# Mutating a nanobody against a Nitratiruptor nucleotidyltransferase

The surface this nanobody covers is mostly helical, with adjoining loops, and mixes charged side chains with aromatic and aliphatic ones. It belongs to a nucleotidyltransferase from an unclassified Nitratiruptor. All structures and binding effects here are computed, and only experiments could confirm them.

Target sequence: MLAKRLKHYFYEADIHIGKIQRAKKVLKEVMPLKSLKLEEKYLDKLDILAFRFAKLQDLLGEKIFRNILEYSGYPVDGKRFVEILAELEKEKFLDVDSWIELRKYRNFLAHEYPHEEELRIEAINFIFENSDYLTEITKKLEKYYHEIESSGN

Starting nanobody: QVQLQESGGGLVQAGGSLRLSCAASGNTDDIVASGWYRQAPGKEREFVASITRYGSTYYADSVKGRFTISRDNAKNTVYLQMNSLKPEDTAVYYCAVAEFSGRLRRYEYDYWGQGTQVTVSS

Residues are numbered sequentially along each chain, not by an antibody scheme. Each mutant is made from the parent, the best design so far.

## F100K/G102K/R105N

The starting nanobody has no reliable pose, so its contacts are unknown. What happens when lysines replace Phe100 and Gly102, and asparagine replaces Arg105, in its CDR3 loop?

Result: Predicted affinity is lower. The pose remains uncertain, so no contact explains why.

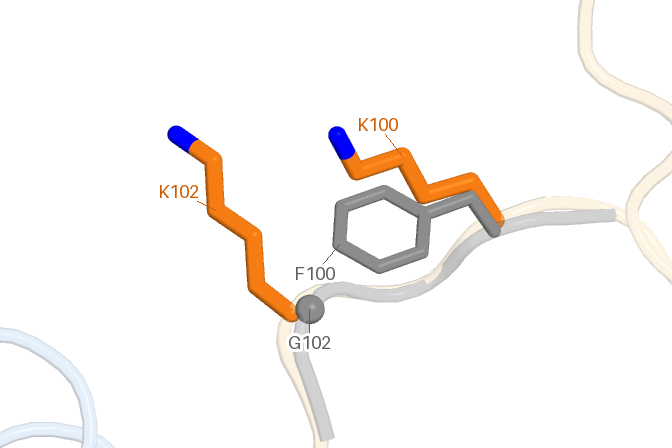
F100K and G102K, with the old binder laid onto the new pose; old side chains are gray, new ones orange and target residues blue, though none is near enough to draw here. These views use one predicted model apiece and draw its polar contacts as dashes; the text counts only contacts that most of the models share.

## R53I/R103Y/R105P

What if three binder arginines go, with Arg53 in CDR2 becoming isoleucine, and Arg103 and Arg105 in CDR3 becoming tyrosine and proline?

Result: This mutant comes out behind in the prediction, again without a pose to interpret.

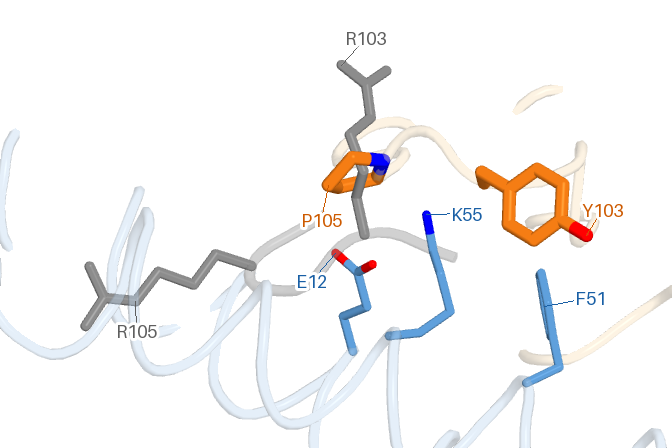
R103Y and R105P near target Glu12, Phe51 and Lys55, with the old binder laid onto the new pose.

## R53H/F100Y/L104V

How does the binder fare with histidine for Arg53, tyrosine for Phe100 and the shorter valine for Leu104?

Result: The combination is computed to be unfavorable. Its placement is unresolved, and the starting design remains the parent.

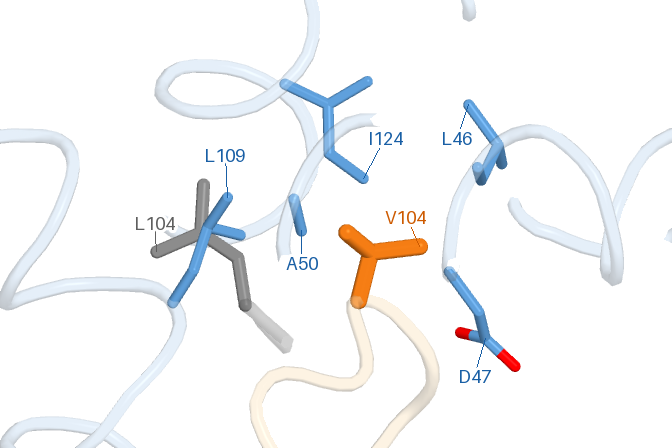
L104V near target Leu46, Asp47, Ala50, Leu109 and Ile124, with the old binder laid onto the new pose.

## S56D/R103K

What follows when Ser56 in CDR2 becomes a negatively charged aspartate, while Arg103 in CDR3 stays positive as lysine?

Result: Predicted affinity is higher, and this mutant becomes the parent. A credible pose appears, with binder Lys103 against target Asp95 and binder Asp56 grazing target Lys28. Neither mutation can be credited alone.

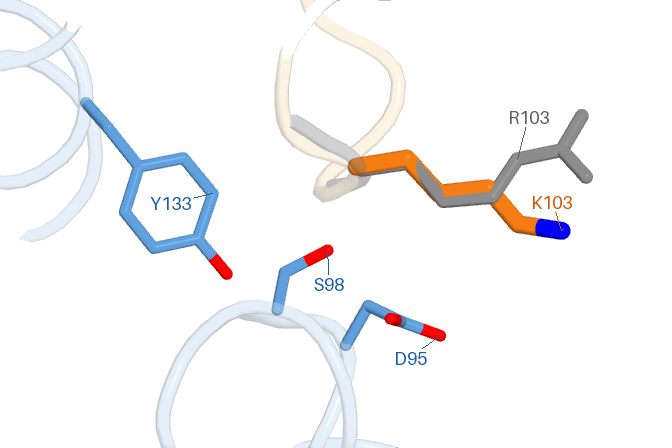
R103K with target Asp95, Ser98 and Tyr133.

## G102L

The backbone of binder Gly102 hydrogen-bonds to target Tyr133 and to the backbone of target Asp95. What does a leucine side chain do here?

Result: The mutation is computed to be unfavorable, and the pose becomes uncertain. Such a close backbone approach may leave little room for a side chain.

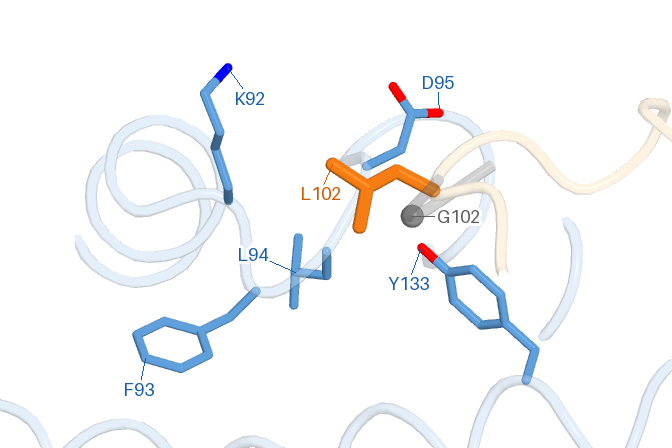
G102L with target Lys92, Phe93, Leu94, Asp95 and Tyr133.

## G102R

Binder Gly102 lies beside the acidic target Asp95. How does a positively charged arginine fare in its place?

Result: Predicted affinity is lower, with no dependable pose. Since both hydrophobic and charged replacements lose, glycine's small size or backbone freedom probably matters.

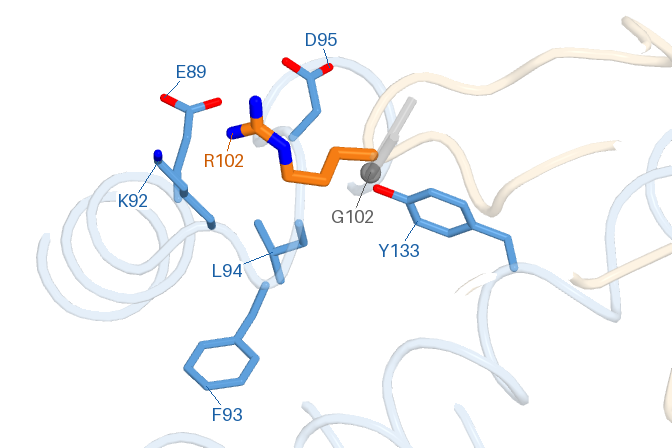
G102R with target Glu89, Lys92, Phe93, Leu94, Asp95 and Tyr133.

## V32Q

Val32 in CDR1 rests against target Glu136. Does a longer, polar glutamine make a difference?

Result: The prediction is about level, and the parent stays. Gln32 still rests on Glu136, suggesting that packing here does not require valine, though binder Asp30 loses its salt bridge to target Lys140.

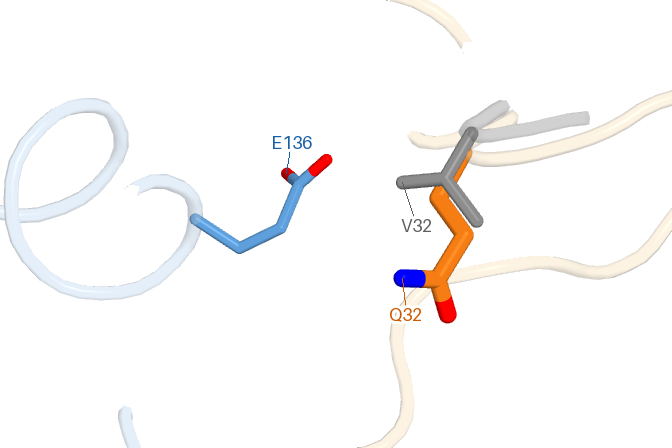
V32Q with target Glu136.

## L104R

Binder Leu104 nestles among target Ser98, Glu101, Leu102, Phe126, Asn130 and Tyr133, its backbone hydrogen-bonded to Ser98. What if it becomes arginine?

Result: Predicted affinity is essentially unchanged, so leucine is kept. Arg104 retains most of the packing, hydrogen-bonds to target Ser98 and Asn130, and forms a salt bridge with target Glu101. Its aliphatic stem may stand in for leucine, while the cost of partly burying a charge may cancel the new bonds.

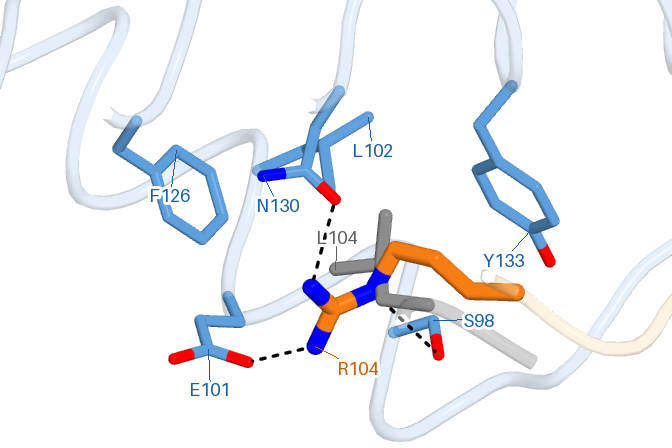
L104R with target Ser98, Glu101, Leu102, Phe126, Asn130 and Tyr133.

## F100W

Binder Phe100 lies against target Tyr133, Glu136 and Lys140. How does the larger ring system of tryptophan compare?

Result: It comes out ahead in the prediction and is carried forward. Trp100 keeps those contacts, reaches target Ile137 and hydrogen-bonds to the backbone of target Lys92. The indole's extra surface and NH donor plausibly explain the gain, although contacts also shift elsewhere, including a new salt bridge from binder Asp56 to target Lys24.

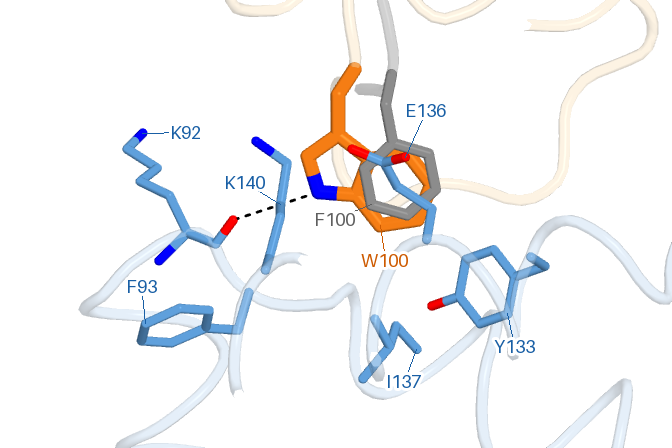
F100W with target Lys92, Phe93, Tyr133, Glu136, Ile137 and Lys140.

## V32N/T57N/W100H

Binder Val32 touches target Glu136, Thr57 in CDR2 hydrogen-bonds to target Lys28, and binder Trp100 spans target Lys92 and the Tyr133 helix. What if the first two become asparagine and the third histidine?

Result: Predicted affinity is far lower, and no reliable pose remains. Histidine's smaller ring may sacrifice packing, but the three effects cannot be separated.

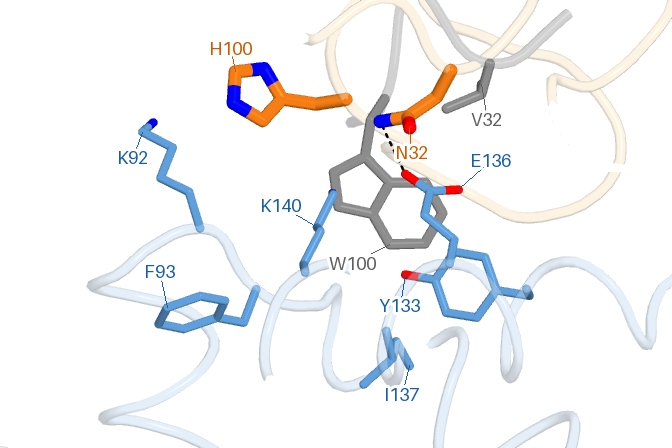
W100H and V32N with target Lys92, Phe93, Tyr133, Glu136, Ile137 and Lys140.

## R53K

Binder Arg53 forms a salt bridge with target Glu136. Does it matter if lysine supplies the charge?

Result: The swap is computed to be favorable and joins the parent. Lys53 keeps the bridge, while binder Arg105 gains contact with target Phe126 and binder Arg106 loses its bridge to target Glu129. These contacts do not clearly explain the gain.

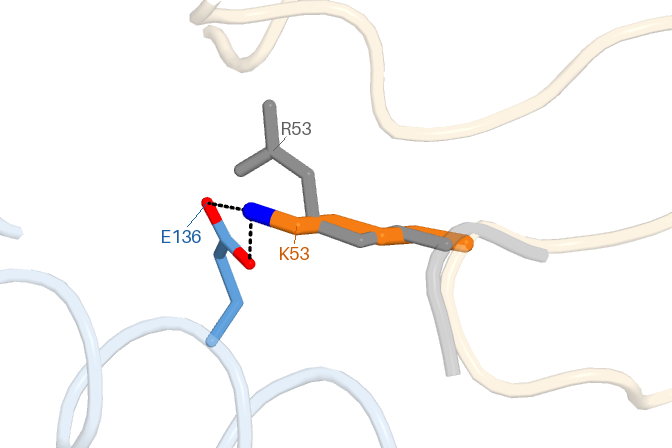
R53K with target Glu136.

## R105P

Binder Arg105 pairs with target Glu101 and leans on target Phe126. What does a rigid proline do at this CDR3 position?

Result: The mutant comes out far behind in the prediction, without a settled pose. Proline cannot make the salt bridge and may also distort the loop.

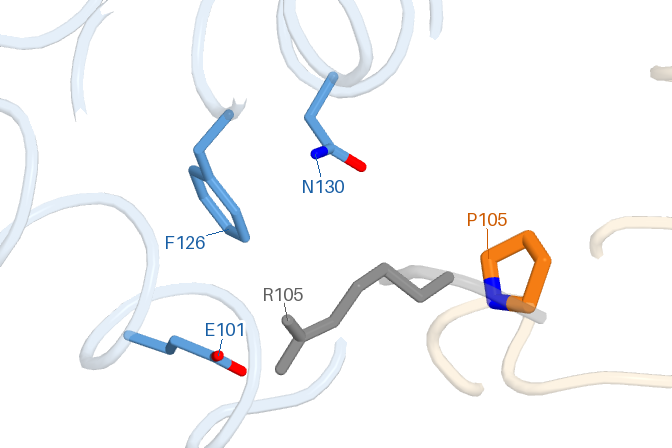
R105P laid onto the parent's pose, with target Glu101, Phe126 and Asn130.

## K103Y

Binder Lys103 now both touches target Asp95 and forms a salt bridge with it. What happens with an aromatic tyrosine instead?

Result: The mutation is computed to be strongly unfavorable, leaving the pose in doubt. Lost charge pairing or ring bulk may be responsible. Charge alone may not suffice, since the starting design has arginine here and no reliable pose.

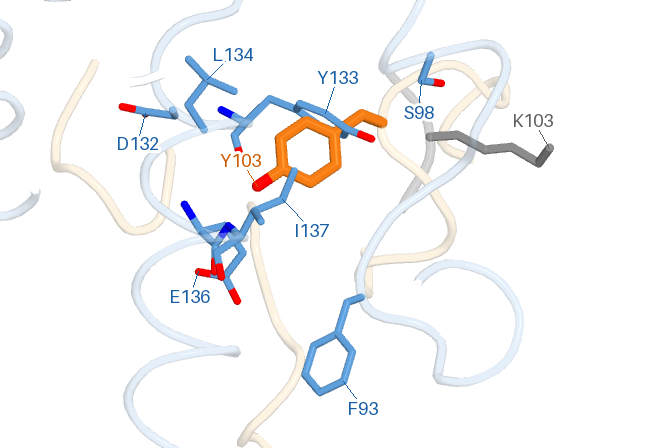
K103Y laid onto the parent's pose, with target Phe93, Ser98, Asp132, Tyr133, Leu134, Glu136 and Ile137.

## K103H/L104H/R105N

Binder Lys103 and Arg105 pair with target Asp95 and Glu101, and between them Leu104 sits against target Leu102, Phe126 and Tyr133. What if positions 103 and 104 become histidine and 105 asparagine?

Result: Predicted affinity is much lower, and the binder cannot be placed with confidence. Removing two charges and a hydrophobic anchor together probably undermines CDR3, though no single mutation can be blamed.

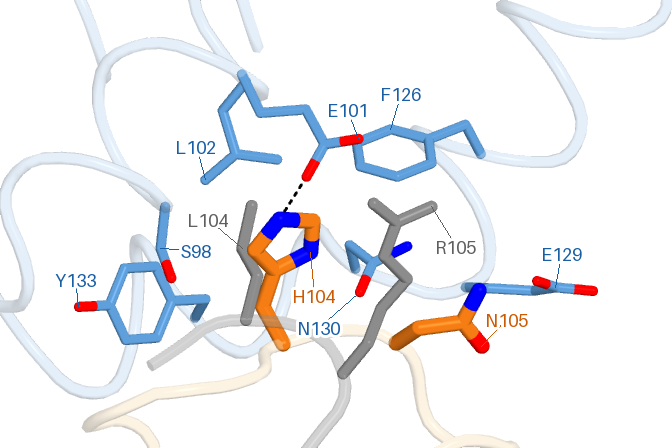
L104H and R105N with target Ser98, Glu101, Leu102, Phe126, Glu129, Asn130 and Tyr133.

## V32S

Binder Val32 still rests on target Glu136. How does a small, polar serine compare?

Result: Serine comes out far behind in the prediction. It makes no consistent target contact, binder Trp100 loses its bond to target Lys92, and binder Arg105 leaves target Phe126. Because glutamine is tolerated in an earlier parent, lost bulk is a likelier cause than polarity.

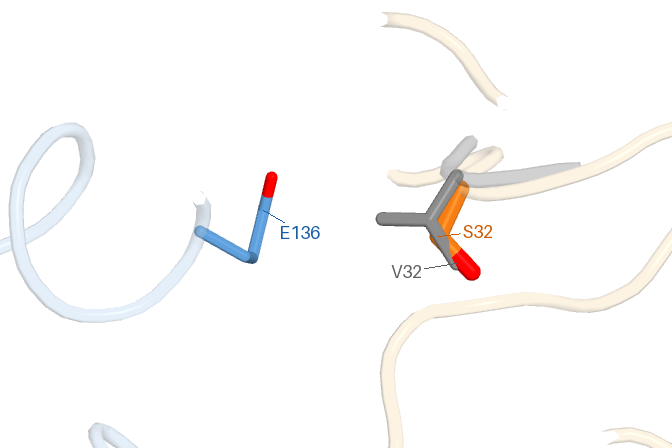
V32S with target Glu136.

## D56T/Y58N/S101T

In CDR2, Asp56 pairs with target Lys24 but sits near the like-charged target Asp132, and Tyr58 only brushes target Glu129. Ser101 in CDR3 has no lasting contact. What if positions 56 and 101 become threonine and 58 asparagine?

Result: Predicted affinity is higher, and all three mutations are kept. Binder Thr56 hydrogen-bonds to both Lys24 and Asp132, while binder Asn58 and Thr101 add no contacts. Relief of charge repulsion is a plausible reason, but no mutant isolates it.

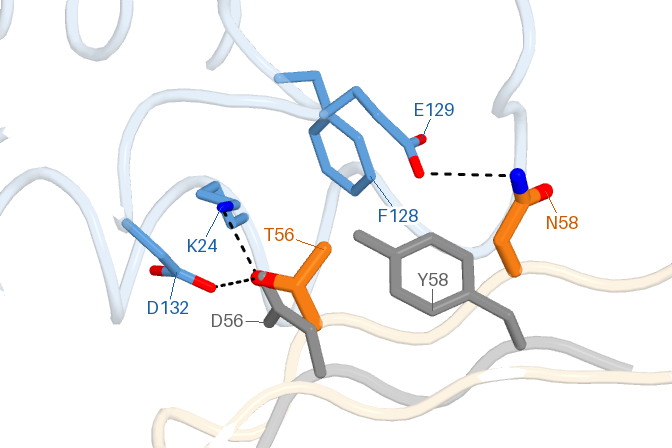
D56T and Y58N with target Lys24, Phe128, Glu129 and Asp132.

## L104P

Binder Leu104 contacts target Ser98, Leu102, Phe126, Asn130 and Tyr133, with a backbone hydrogen bond to Ser98. What does proline do in its place?

Result: The mutation is computed to be unfavorable, and leucine stays. Pro104 loses the hydrogen bond and touches only Ser98 and Tyr133. It probably lacks the reach that leucine and arginine share.

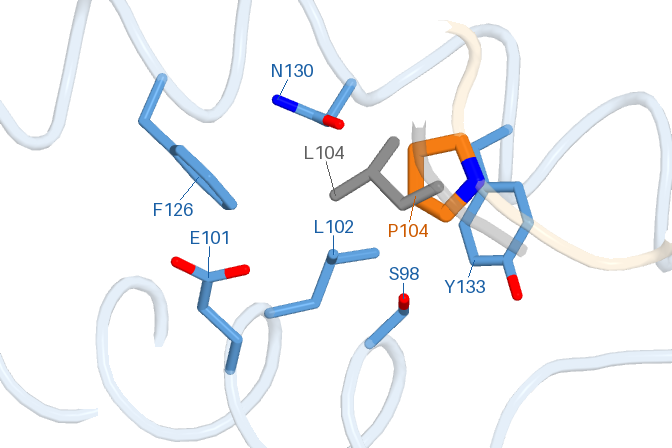
L104P with target Ser98, Glu101, Leu102, Phe126, Asn130 and Tyr133.

## The resulting design

The best design carries R53K/S56T/Y58N/F100W/S101T/R103K. Its predicted affinity is far higher than the starting nanobody's, and its interface is modelled with confidence.

Final sequence: QVQLQESGGGLVQAGGSLRLSCAASGNTDDIVASGWYRQAPGKEREFVASITKYGTTNYADSVKGRFTISRDNAKNTVYLQMNSLKPEDTAVYYCAVAEWTGKLRRYEYDYWGQGTQVTVSS

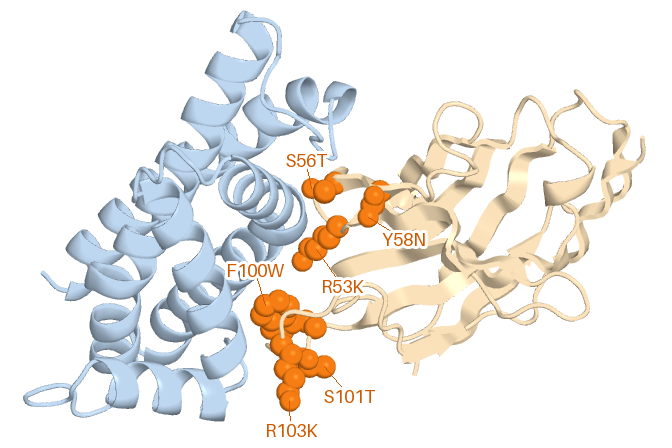
The final complex, with the target pale blue, the binder pale orange and side chains that differ from the start as orange spheres.

## What this target wants from a binder

The predictions favor a CDR3 with tryptophan at 100 against target Tyr133 and Ile137, glycine at 102 for a close backbone approach, and a side chain at 104 that reaches target Leu102 and Phe126, as leucine or arginine does. Flanking it, binder Lys103 and Arg105 suit the acidic target Asp95 and Glu101, although neither salt bridge persists in the final model.

Outside CDR3, they favor some bulk at binder position 32 and lysine at 53, both facing target Glu136. Neutral binder Thr56, tested only in combination, fits between target Lys24 and Asp132. Among binder residues never mutated, Asp30 pairs with target Lys140, Thr52 bonds to target Asp132, Tyr54 lies along the same helix, and framework Lys64 bonds to the backbone of target Met31.

The predictions argue against bulky side chains at binder position 102, tyrosine at 103, proline at 104 or 105, and serine at 32.